How can a protein grip a surface that offers greasy side chains, polar groups and exposed backbone side by side? A binder must cover the nonpolar parts while finding partners for any hydrogen-bonding groups it buries. Here the binder is a nanobody, and the target is the acetyl-CoA carboxylase carboxyl transferase subunit beta from Leptospiraceae, possibly just one domain of it. All structures and outcomes are computed predictions, and none has been confirmed by experiment.

Target sequence: MSEELAGNKSKFIRVWKQIDGEEIKKQLLYIDDLYGTCGNCKKLGLNYIKDKKCPECGTHFKYLATKITNPAEVGKILARIQKENLDLTLIEREDYERANARDAVKDLFKS

Starting nanobody: QVQLVESGGGLVQPGRSLRLSCAASGYPISDFSMAWYRQAPGKQRELVASITDDGSTNYADSVKGRFTISRDNGKNTVYLQMNSLKPEDTAVYYCNVQNLVYWGQGTQVTVSS

Predicted starting complex, target first:
């Protein structure tokens, strides 16, 4: 049994395994706090409050990937999303990168 | 880092009540809008109820008047009081912080004769 099977030890690992890296990749904005970079074309300086889509490549943003892990700072981003009534979902960047890397490995073994 | 643990589910007869709890750790829920979702076999996960940081609530039409979402920030916990349960309420119930991708493991509610 892996260490993540105990009750409160069922950390995000089991739940976030439902994270579909390919789905997220199609609609992704990498952010710091307010500004970010299009996950598709890498255009810089996008603001998730006002830039609903990338002006360069047309990608519609649904997911924000942040390196911020401090709960208070994550809470500030969430509060901003909620108060502006934005249809956005926040994910920790490391979790997205692990899911994306897992999908890439699977593709290598398909041939 | 963020953990949400749902509890309080079980097997009950139609017309009975259950109270679900969602204990949060890693984040104080006082700052966040919280929600309950449910997923029945073969169906998509649906929003059941939400509660903002200042206490405003919203409910799916199918549960209005029967279910009540509440929060106790001192216990870092959100509740779902489910009255007048119907077989159609049978599902795994999940809580989450709204606009965040992470979910708890859920608690099973089965309403059957």
């Amino acid at each position: 049994m892996s260490e993540e099977l105990a009750g409160n030890k069922s950390k995000f690992i089991r739940v976030w395994k439902q994270i579909d890296g390919e789905e997220i990749k199609k609609q992704l904005l990498y952010i710091d706090d307010l500004y970010g970079t299009c996950g598709n074309c890498k255009k810089l300086g996008l603001n998730y409050i006002k830039d609903k889509k990338c002006p360069e490549c047309g990608t519609h943003f649904k997911y924000l990937a942040t390196k911020i892990t401090n709960p208070a700072e994550v809470g500030k981003i969430l509060a901003r999303i909620q108060k502006e009534n934005l249809d956005l979902t926040l994910i920790e960047r490391e979790d997205y990168e692990r899911a994306n890397a897992r999908d890439a490995v699977k593709d290598l073994f398909k041939s | 880092q963020v953990q949400l643990v749902e509890s309080g589910g079980g097997l009950v007869q139609p017309g009975r009540s259950l109270r679900l709890s969602c204990a949060a750790s890693g984040y104080p829920i006082s700052d966040f809008s919280m929600a309950w979702y449910r997923q029945a076999p073969g169906k998509q996960r649906e929003l059941v109820a939400s509660i903002t940081d200042d206490g405003s609530t919203n409910y799916a039409d199918s549960v209005k008047g029967r279910f009540t979402i509440s929060r106790d920030n001192g216990k870092n916990t959100v509740y779902l009081q489910m009255n007048s349960l119907k077989p159609e309420d049978t599902a795994v119930y999940y809580c989450n912080v709204q606009n965040l991708v992470y979910w708890g493991q859920g608690t099973q509610v089965t309403v059957s004769s």

Numbering runs sequentially along each chain, without an antibody numbering scheme. Each round mutates the nanobody and compares it with the parent sequence, the best design so far.

## Round 1: position 99

What does N99I do in the CDR3 loop?

Result: It is predicted to diminish binding sharply and is dropped. Asn99 touches target Ile81, hydrogen-bonds to the backbone of target Leu88, and pairs its own backbone with that of Leu90. The mutant has no reliable pose, perhaps because isoleucine cannot replace the amide's hydrogen bonding.

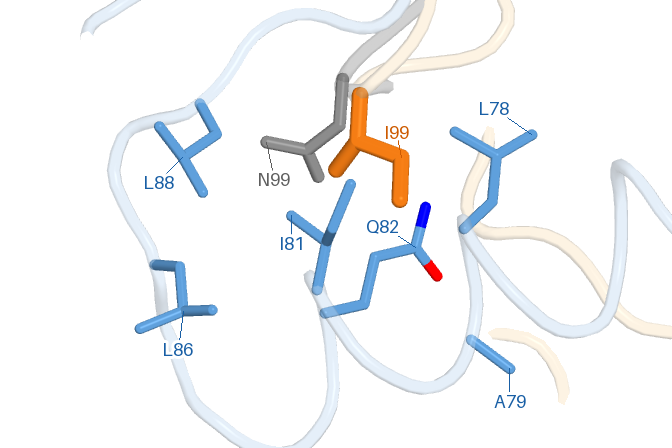
N99I overlaid on the parent's pose near target Ile81 and Leu88, with the old side chain gray, the new one orange and target residues blue. The close-ups each come from a single predicted structure, whose polar contacts are dashed; the text counts only contacts that most of the models share.

## Round 2: positions 32, 99 and 102

How do F32Y, N99L and Y102H fare together?

Result: The trio comes out far behind in the prediction, and the parent stays. Besides Asn99, it alters Phe32, which rests against target Gly75 and Leu78, and Tyr102, which hydrogen-bonds to target Asp95 and the Glu92 backbone. The mutant cannot be placed with confidence, and no single mutation can be blamed.

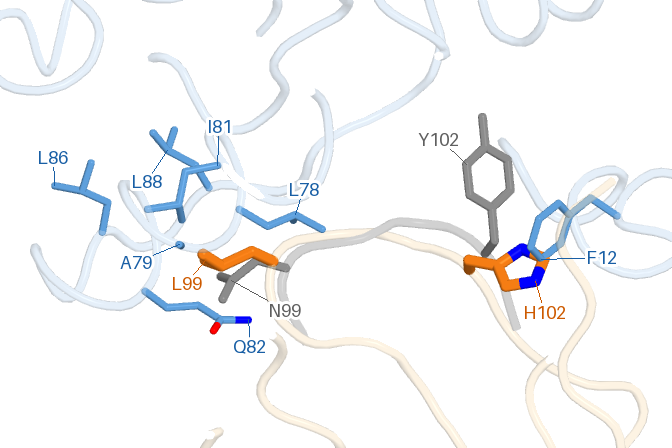
N99L and Y102H overlaid on the parent's pose, with target Phe12, Ile81 and Leu88.

## Round 3: position 32

What follows from F32S in CDR1?

Result: Predicted affinity is lower, so Phe32 stays. No dependable pose emerges, but small, polar serine probably leaves bare the helix surface at target Gly75 and Leu78 that the ring covers.

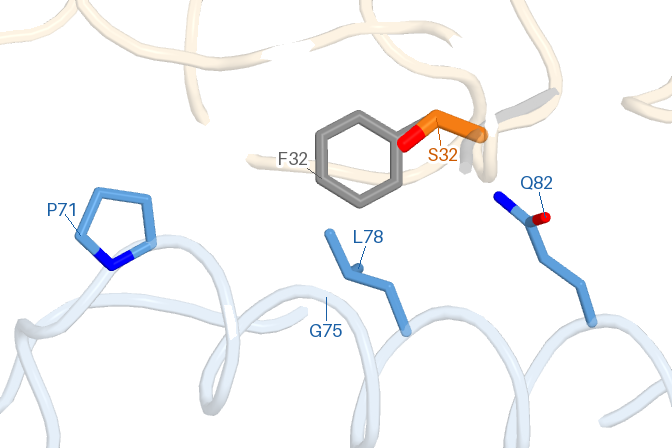
F32S overlaid on the parent's pose beside target Gly75 and Leu78.

## Round 4: position 33

How does S33R affect the complex?

Result: It is predicted to boost binding and joins the parent sequence. Both residues hydrogen-bond through their backbone to target Gln82. Arg33 also lies along Gln82 and bonds to its backbone, replacing serine's side-chain bond, while binder Phe32 gains contact with target Ala79. The longer side chain plausibly helps by covering more of the helix.

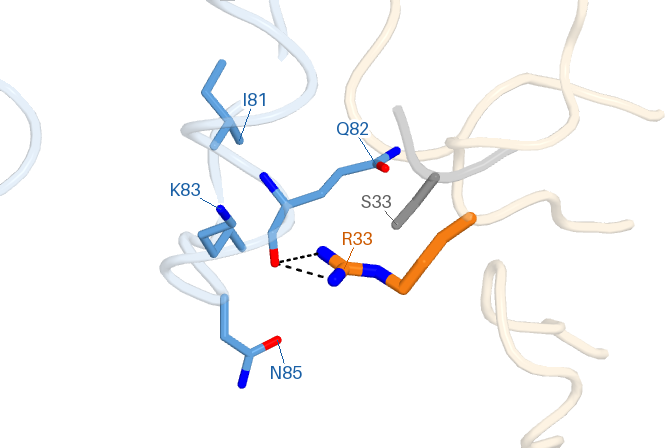
S33R beside target Gln82 and Lys83.

## Round 5: position 27

What happens when Y27F removes a hydroxyl from CDR1?

Result: The mutant is a poorer predicted binder and is set aside. Tyr27 only grazes target Pro71 and Ala72 in this parent, and the mutant's placement is uncertain. These contacts do not explain the loss.

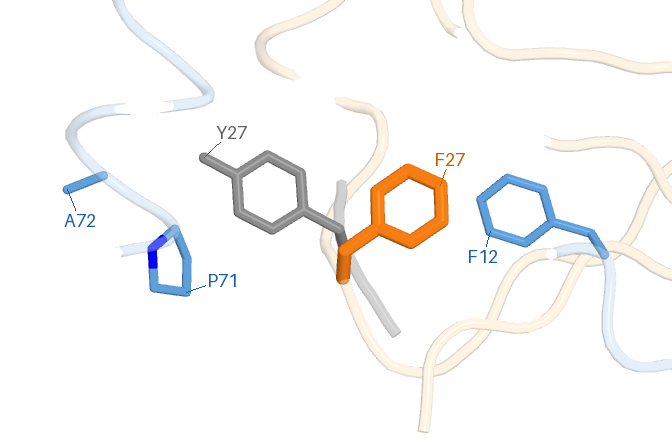
Y27F near target Pro71 and Ala72.

## Round 6: positions 27, 32 and 100

What about Y27F combined with F32L and L100W?

Result: This set is superior by the score, and all three mutations carry forward. The pose shifts, and Phe27 settles against target Pro71. Leu32 keeps target Leu78 and Ala79 but gives up Gly75 and Gln82. Where Leu100 touches target Phe12 and Leu90, the larger Trp100 spans Val74, Leu78 and Leu90. The nonpolar surfaces may fit together better, but the credit belongs to the set.

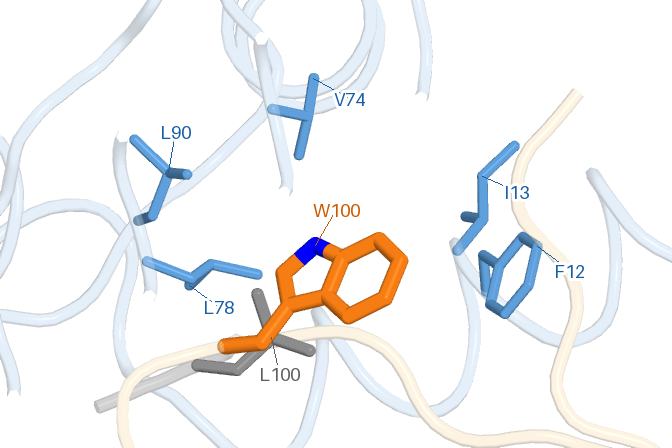
L100W among target Phe12, Val74, Leu78 and Leu90.

## Round 7: position 27

How does F27M, a flexible chain in place of a ring, compare?

Result: Predicted affinity is higher, and Met27 enters the parent sequence. It trades target Pro71 for Val74, Gly75 and Leu78, while binder Pro28 picks up target Ala72. Glycine leaves a shallow hollow on a helix, which methionine can probably follow better than a rigid ring.

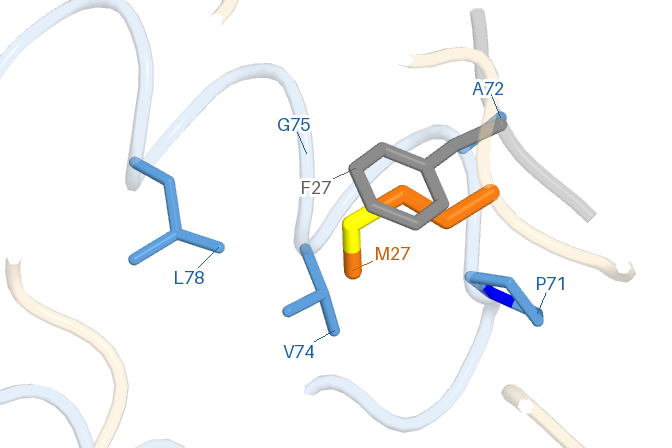
F27M along target Pro71, Val74, Gly75 and Leu78.

## Round 8: position 98

What is the effect of shortening a side chain with Q98N?

Result: The prediction is essentially level, and Gln98 stays. Either residue reaches target Gln82 through a backbone hydrogen bond. Nearby, binder Tyr102 swaps target Phe12 for Trp16, and binder Trp103 gains backbone pairing with target Val15, without net benefit.

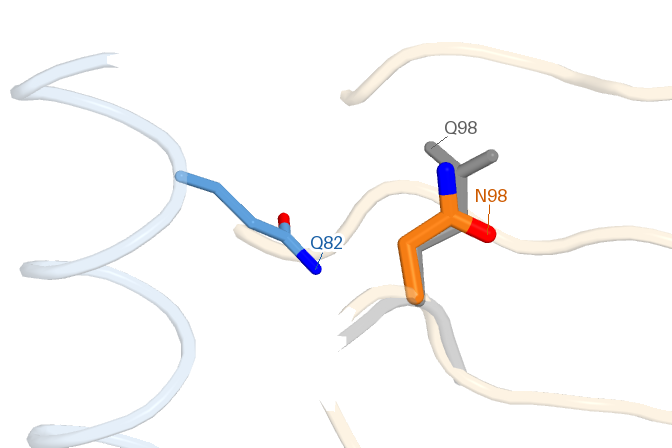
Q98N beside target Gln82.

## Round 9: position 32

Where does L32Y leave the design?

Result: It is a much poorer predicted binder, so Leu32 remains. Leucine nestles against target Leu78 and Ala79, whereas the mutant has no trustworthy pose. Tyrosine may be too long for this arrangement or may bury an unpartnered hydroxyl.

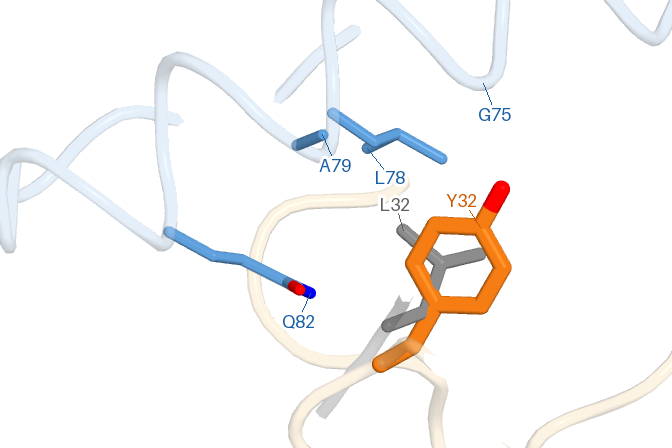
L32Y near target Leu78 and Ala79.

## Round 10: position 102

What does Y102Q change?

Result: The mutation is predicted to diminish binding and is not kept. Gln102 still hydrogen-bonds to target Glu92 and Asp95, but loses tyrosine's close packing with Phe12 and Asp95. Binder Met27 gains target Pro71, evidently too little to compensate. The ring's surface seems to matter alongside its hydroxyl.

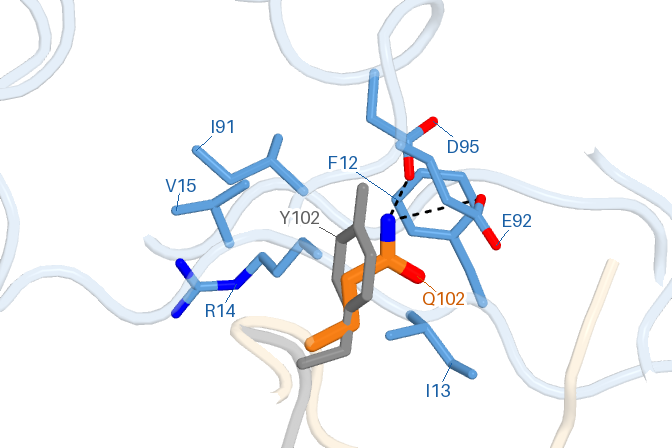
Y102Q with target Phe12, Glu92 and Asp95.

## Round 11: position 98

How does the nonpolar substitution Q98L perform?

Result: Predicted affinity is about the same, and the parent is retained. The backbone bond to target Gln82 persists, although binder Pro28 loses target Ala72. Together with round 8, this suggests that position 98 contributes mainly through its backbone.

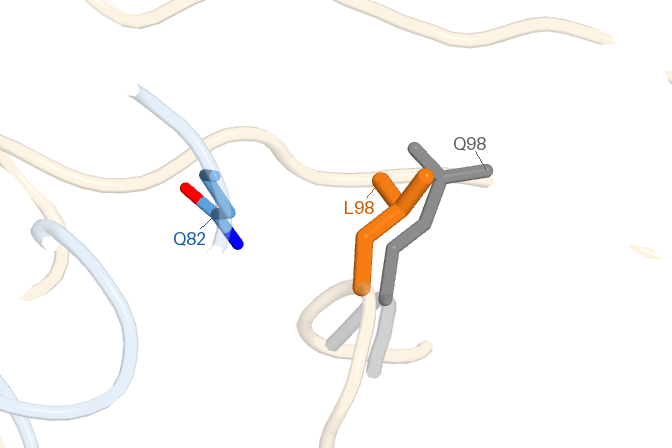
Q98L beside target Gln82.

## Round 12: position 32

What comes of L32I, which only moves a branch?

Result: The mutant is inferior by the score and is discarded. Ile32 touches target Gly75 instead of Leu78 and Ala79. Binder Arg33 loses its bond to the target's Gln82 backbone, though Met27 gains target Pro71. Branching next to the backbone apparently fits less well, even with equal size and similar greasiness.

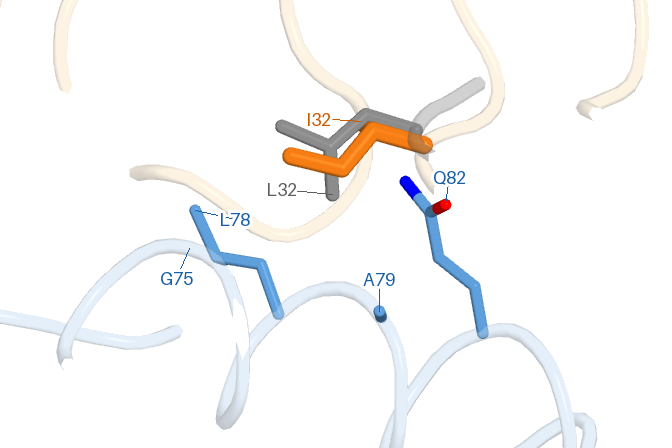
L32I among target Gly75, Leu78, Ala79 and Gln82.

## Round 13: position 32

How does the interface respond to L32D?

Result: Predicted affinity is far lower, and Leu32 is kept. No convincing pose is found. Aspartate resembles leucine in outline, but burying its charge against target Leu78 and Ala79 would likely strip away water with nothing in return.

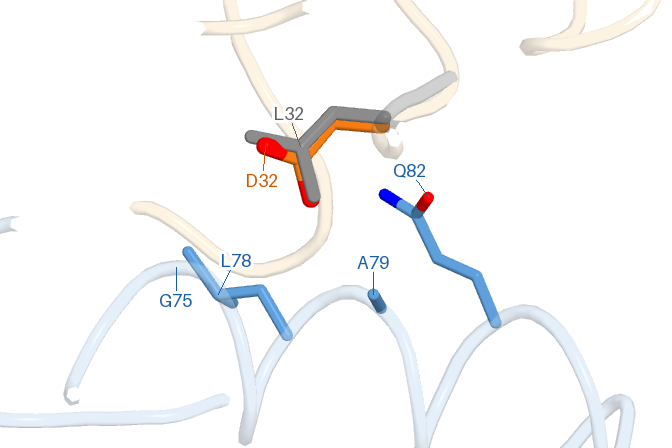
L32D overlaid on the parent's pose near target Leu78 and Ala79.

## Round 14: positions 32, 99 and 100

What do L32N, N99V and W100M do jointly?

Result: They come out far behind in the prediction, and none is adopted. In the parent, Leu32 and Trp100 both cover target Leu78, and Asn99 hydrogen-bonds to the backbones of target Leu86 and Leu88. The mutant's pose is unreliable, and the individual effects cannot be separated.

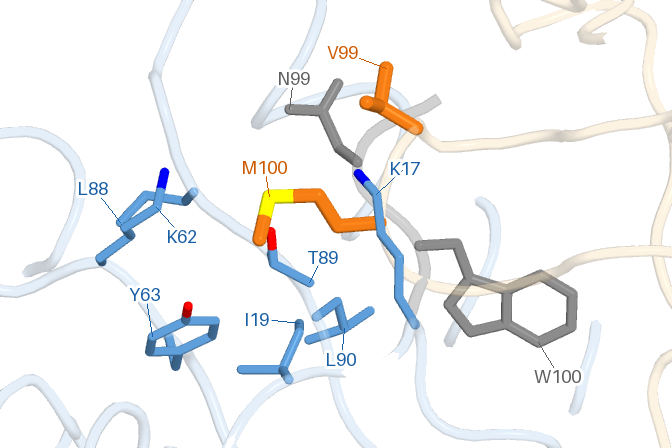
N99V and W100M overlaid on the parent's pose, with target Leu88, Thr89 and Leu90.

## Round 15: position 101

What happens when V101G removes a side chain?

Result: The mutant comes out ahead in the prediction and becomes the parent sequence. Valine's contacts with target Thr89, Leu90 and Ile91 go, but Gly101 keeps the backbone pairing with Leu90 and adds pairing with target Val15. Binder Tyr102 gains target Trp16 and Ile91, and binder Trp103 pairs its backbone with target Ile13. Glycine probably lets the loop lie closer to both stretches of target backbone.

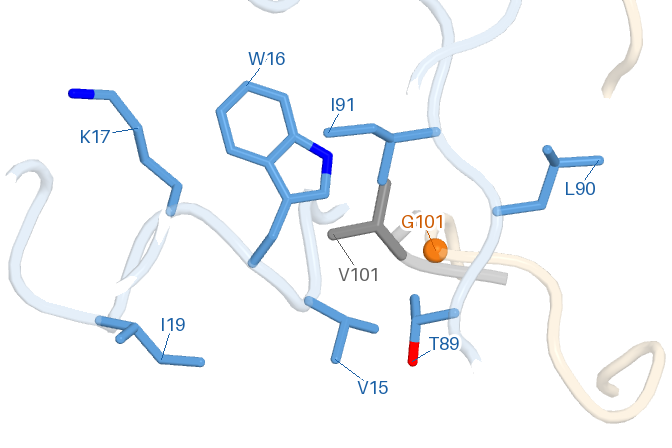
V101G with target Val15, Trp16, Leu90 and Ile91.

## Round 16: position 101

How does G101R fare at the same spot?

Result: It is predicted to diminish binding greatly, so Gly101 stays. Like valine, arginine touches target Thr89 and Ile91 and pairs with the Leu90 backbone, but the bond to Val15 disappears. A side chain here seems to obstruct the close approach.

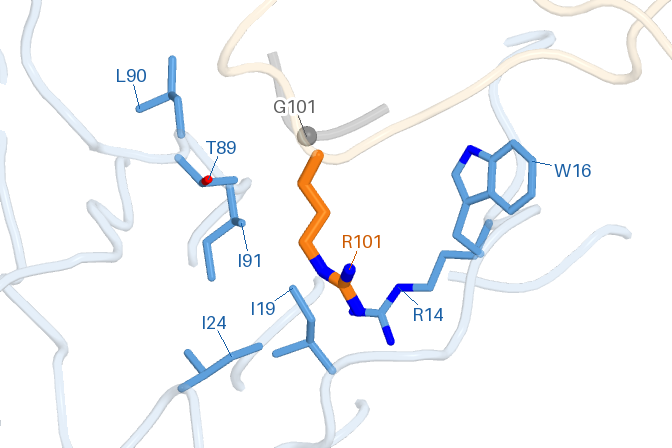
G101R near target Thr89, Leu90 and Ile91.

## Round 17: position 99

What does N99I do in the current parent?

Result: Predicted affinity is again far lower, and Asn99 remains. Ile99 touches target Leu78, Ile81 and Gln82 and keeps backbone pairing with Leu90, but forfeits the hydrogen bonds to the Leu86 and Leu88 backbones. Extra nonpolar contact apparently cannot make up for leaving those groups unpartnered.

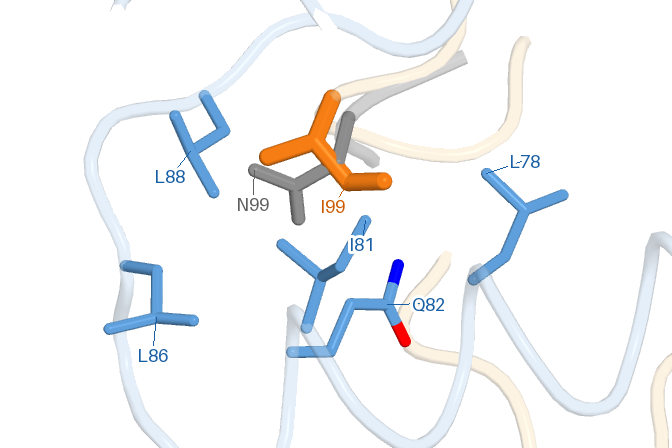
N99I among target Leu78, Ile81, Gln82, Leu86 and Leu88.

## Round 18: position 33

How does R33W compare?

Result: The two are roughly tied by the score, and Arg33 is retained. Trp33 still lies against target Gln82 and bonds to it through the binder's backbone, but lacks arginine's bond to the target backbone. Covering Gln82 may therefore matter more than carrying a charge.

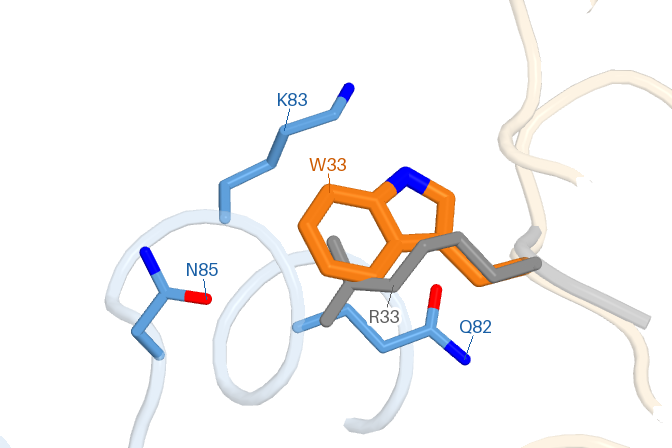
R33W beside target Gln82, Lys83 and Asn85.

## What this target wants

The best design is the one from round 15, carrying Y27M, F32L, S33R, L100W and V101G. It is a far better predicted binder than the starting nanobody, and its interface is modelled with confidence.

Final nanobody: QVQLVESGGGLVQPGRSLRLSCAASGMPISDLRMAWYRQAPGKQRELVASITDDGSTNYADSVKGRFTISRDNGKNTVYLQMNSLKPEDTAVYYCNVQNWGYWGQGTQVTVSS

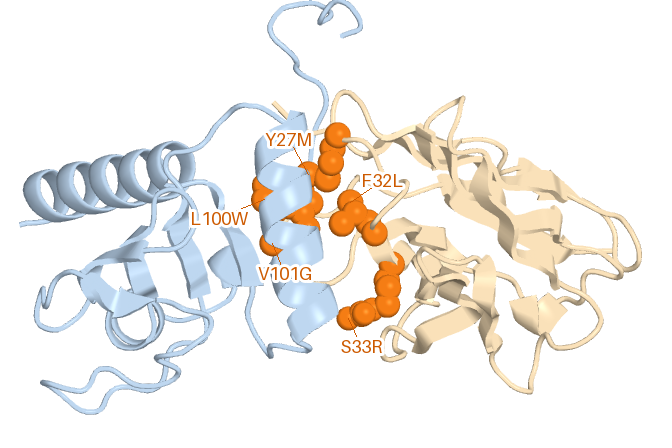
The final complex, with the target pale blue, the binder pale orange and side chains that differ from the start as orange spheres.

On the target helix from Val74 to Gln82, the predictions favor well-fitted nonpolar side chains: flexible methionine at binder position 27, and leucine at 32 with tryptophan at 100, a pair adopted only within a set. Position 33 favors a long side chain over target Gln82, either arginine or tryptophan. Position 98 tolerates each substitution tried.

Along the target's exposed backbone, the predictions favor hydrogen bonding and a close approach. Binder Asn99 supplies an amide for target Leu86 and Leu88, and Gly101 pairs with target Val15 and Leu90. Binder Tyr102 offers both a ring and hydrogen bonding around target Phe12, Glu92 and Asp95.

The choices to avoid, by these predictions, are polar, charged or beta-branched residues at binder position 32 (tyrosine included), aliphatic replacements for Asn99, bulk at 101, and loss of the ring at 102.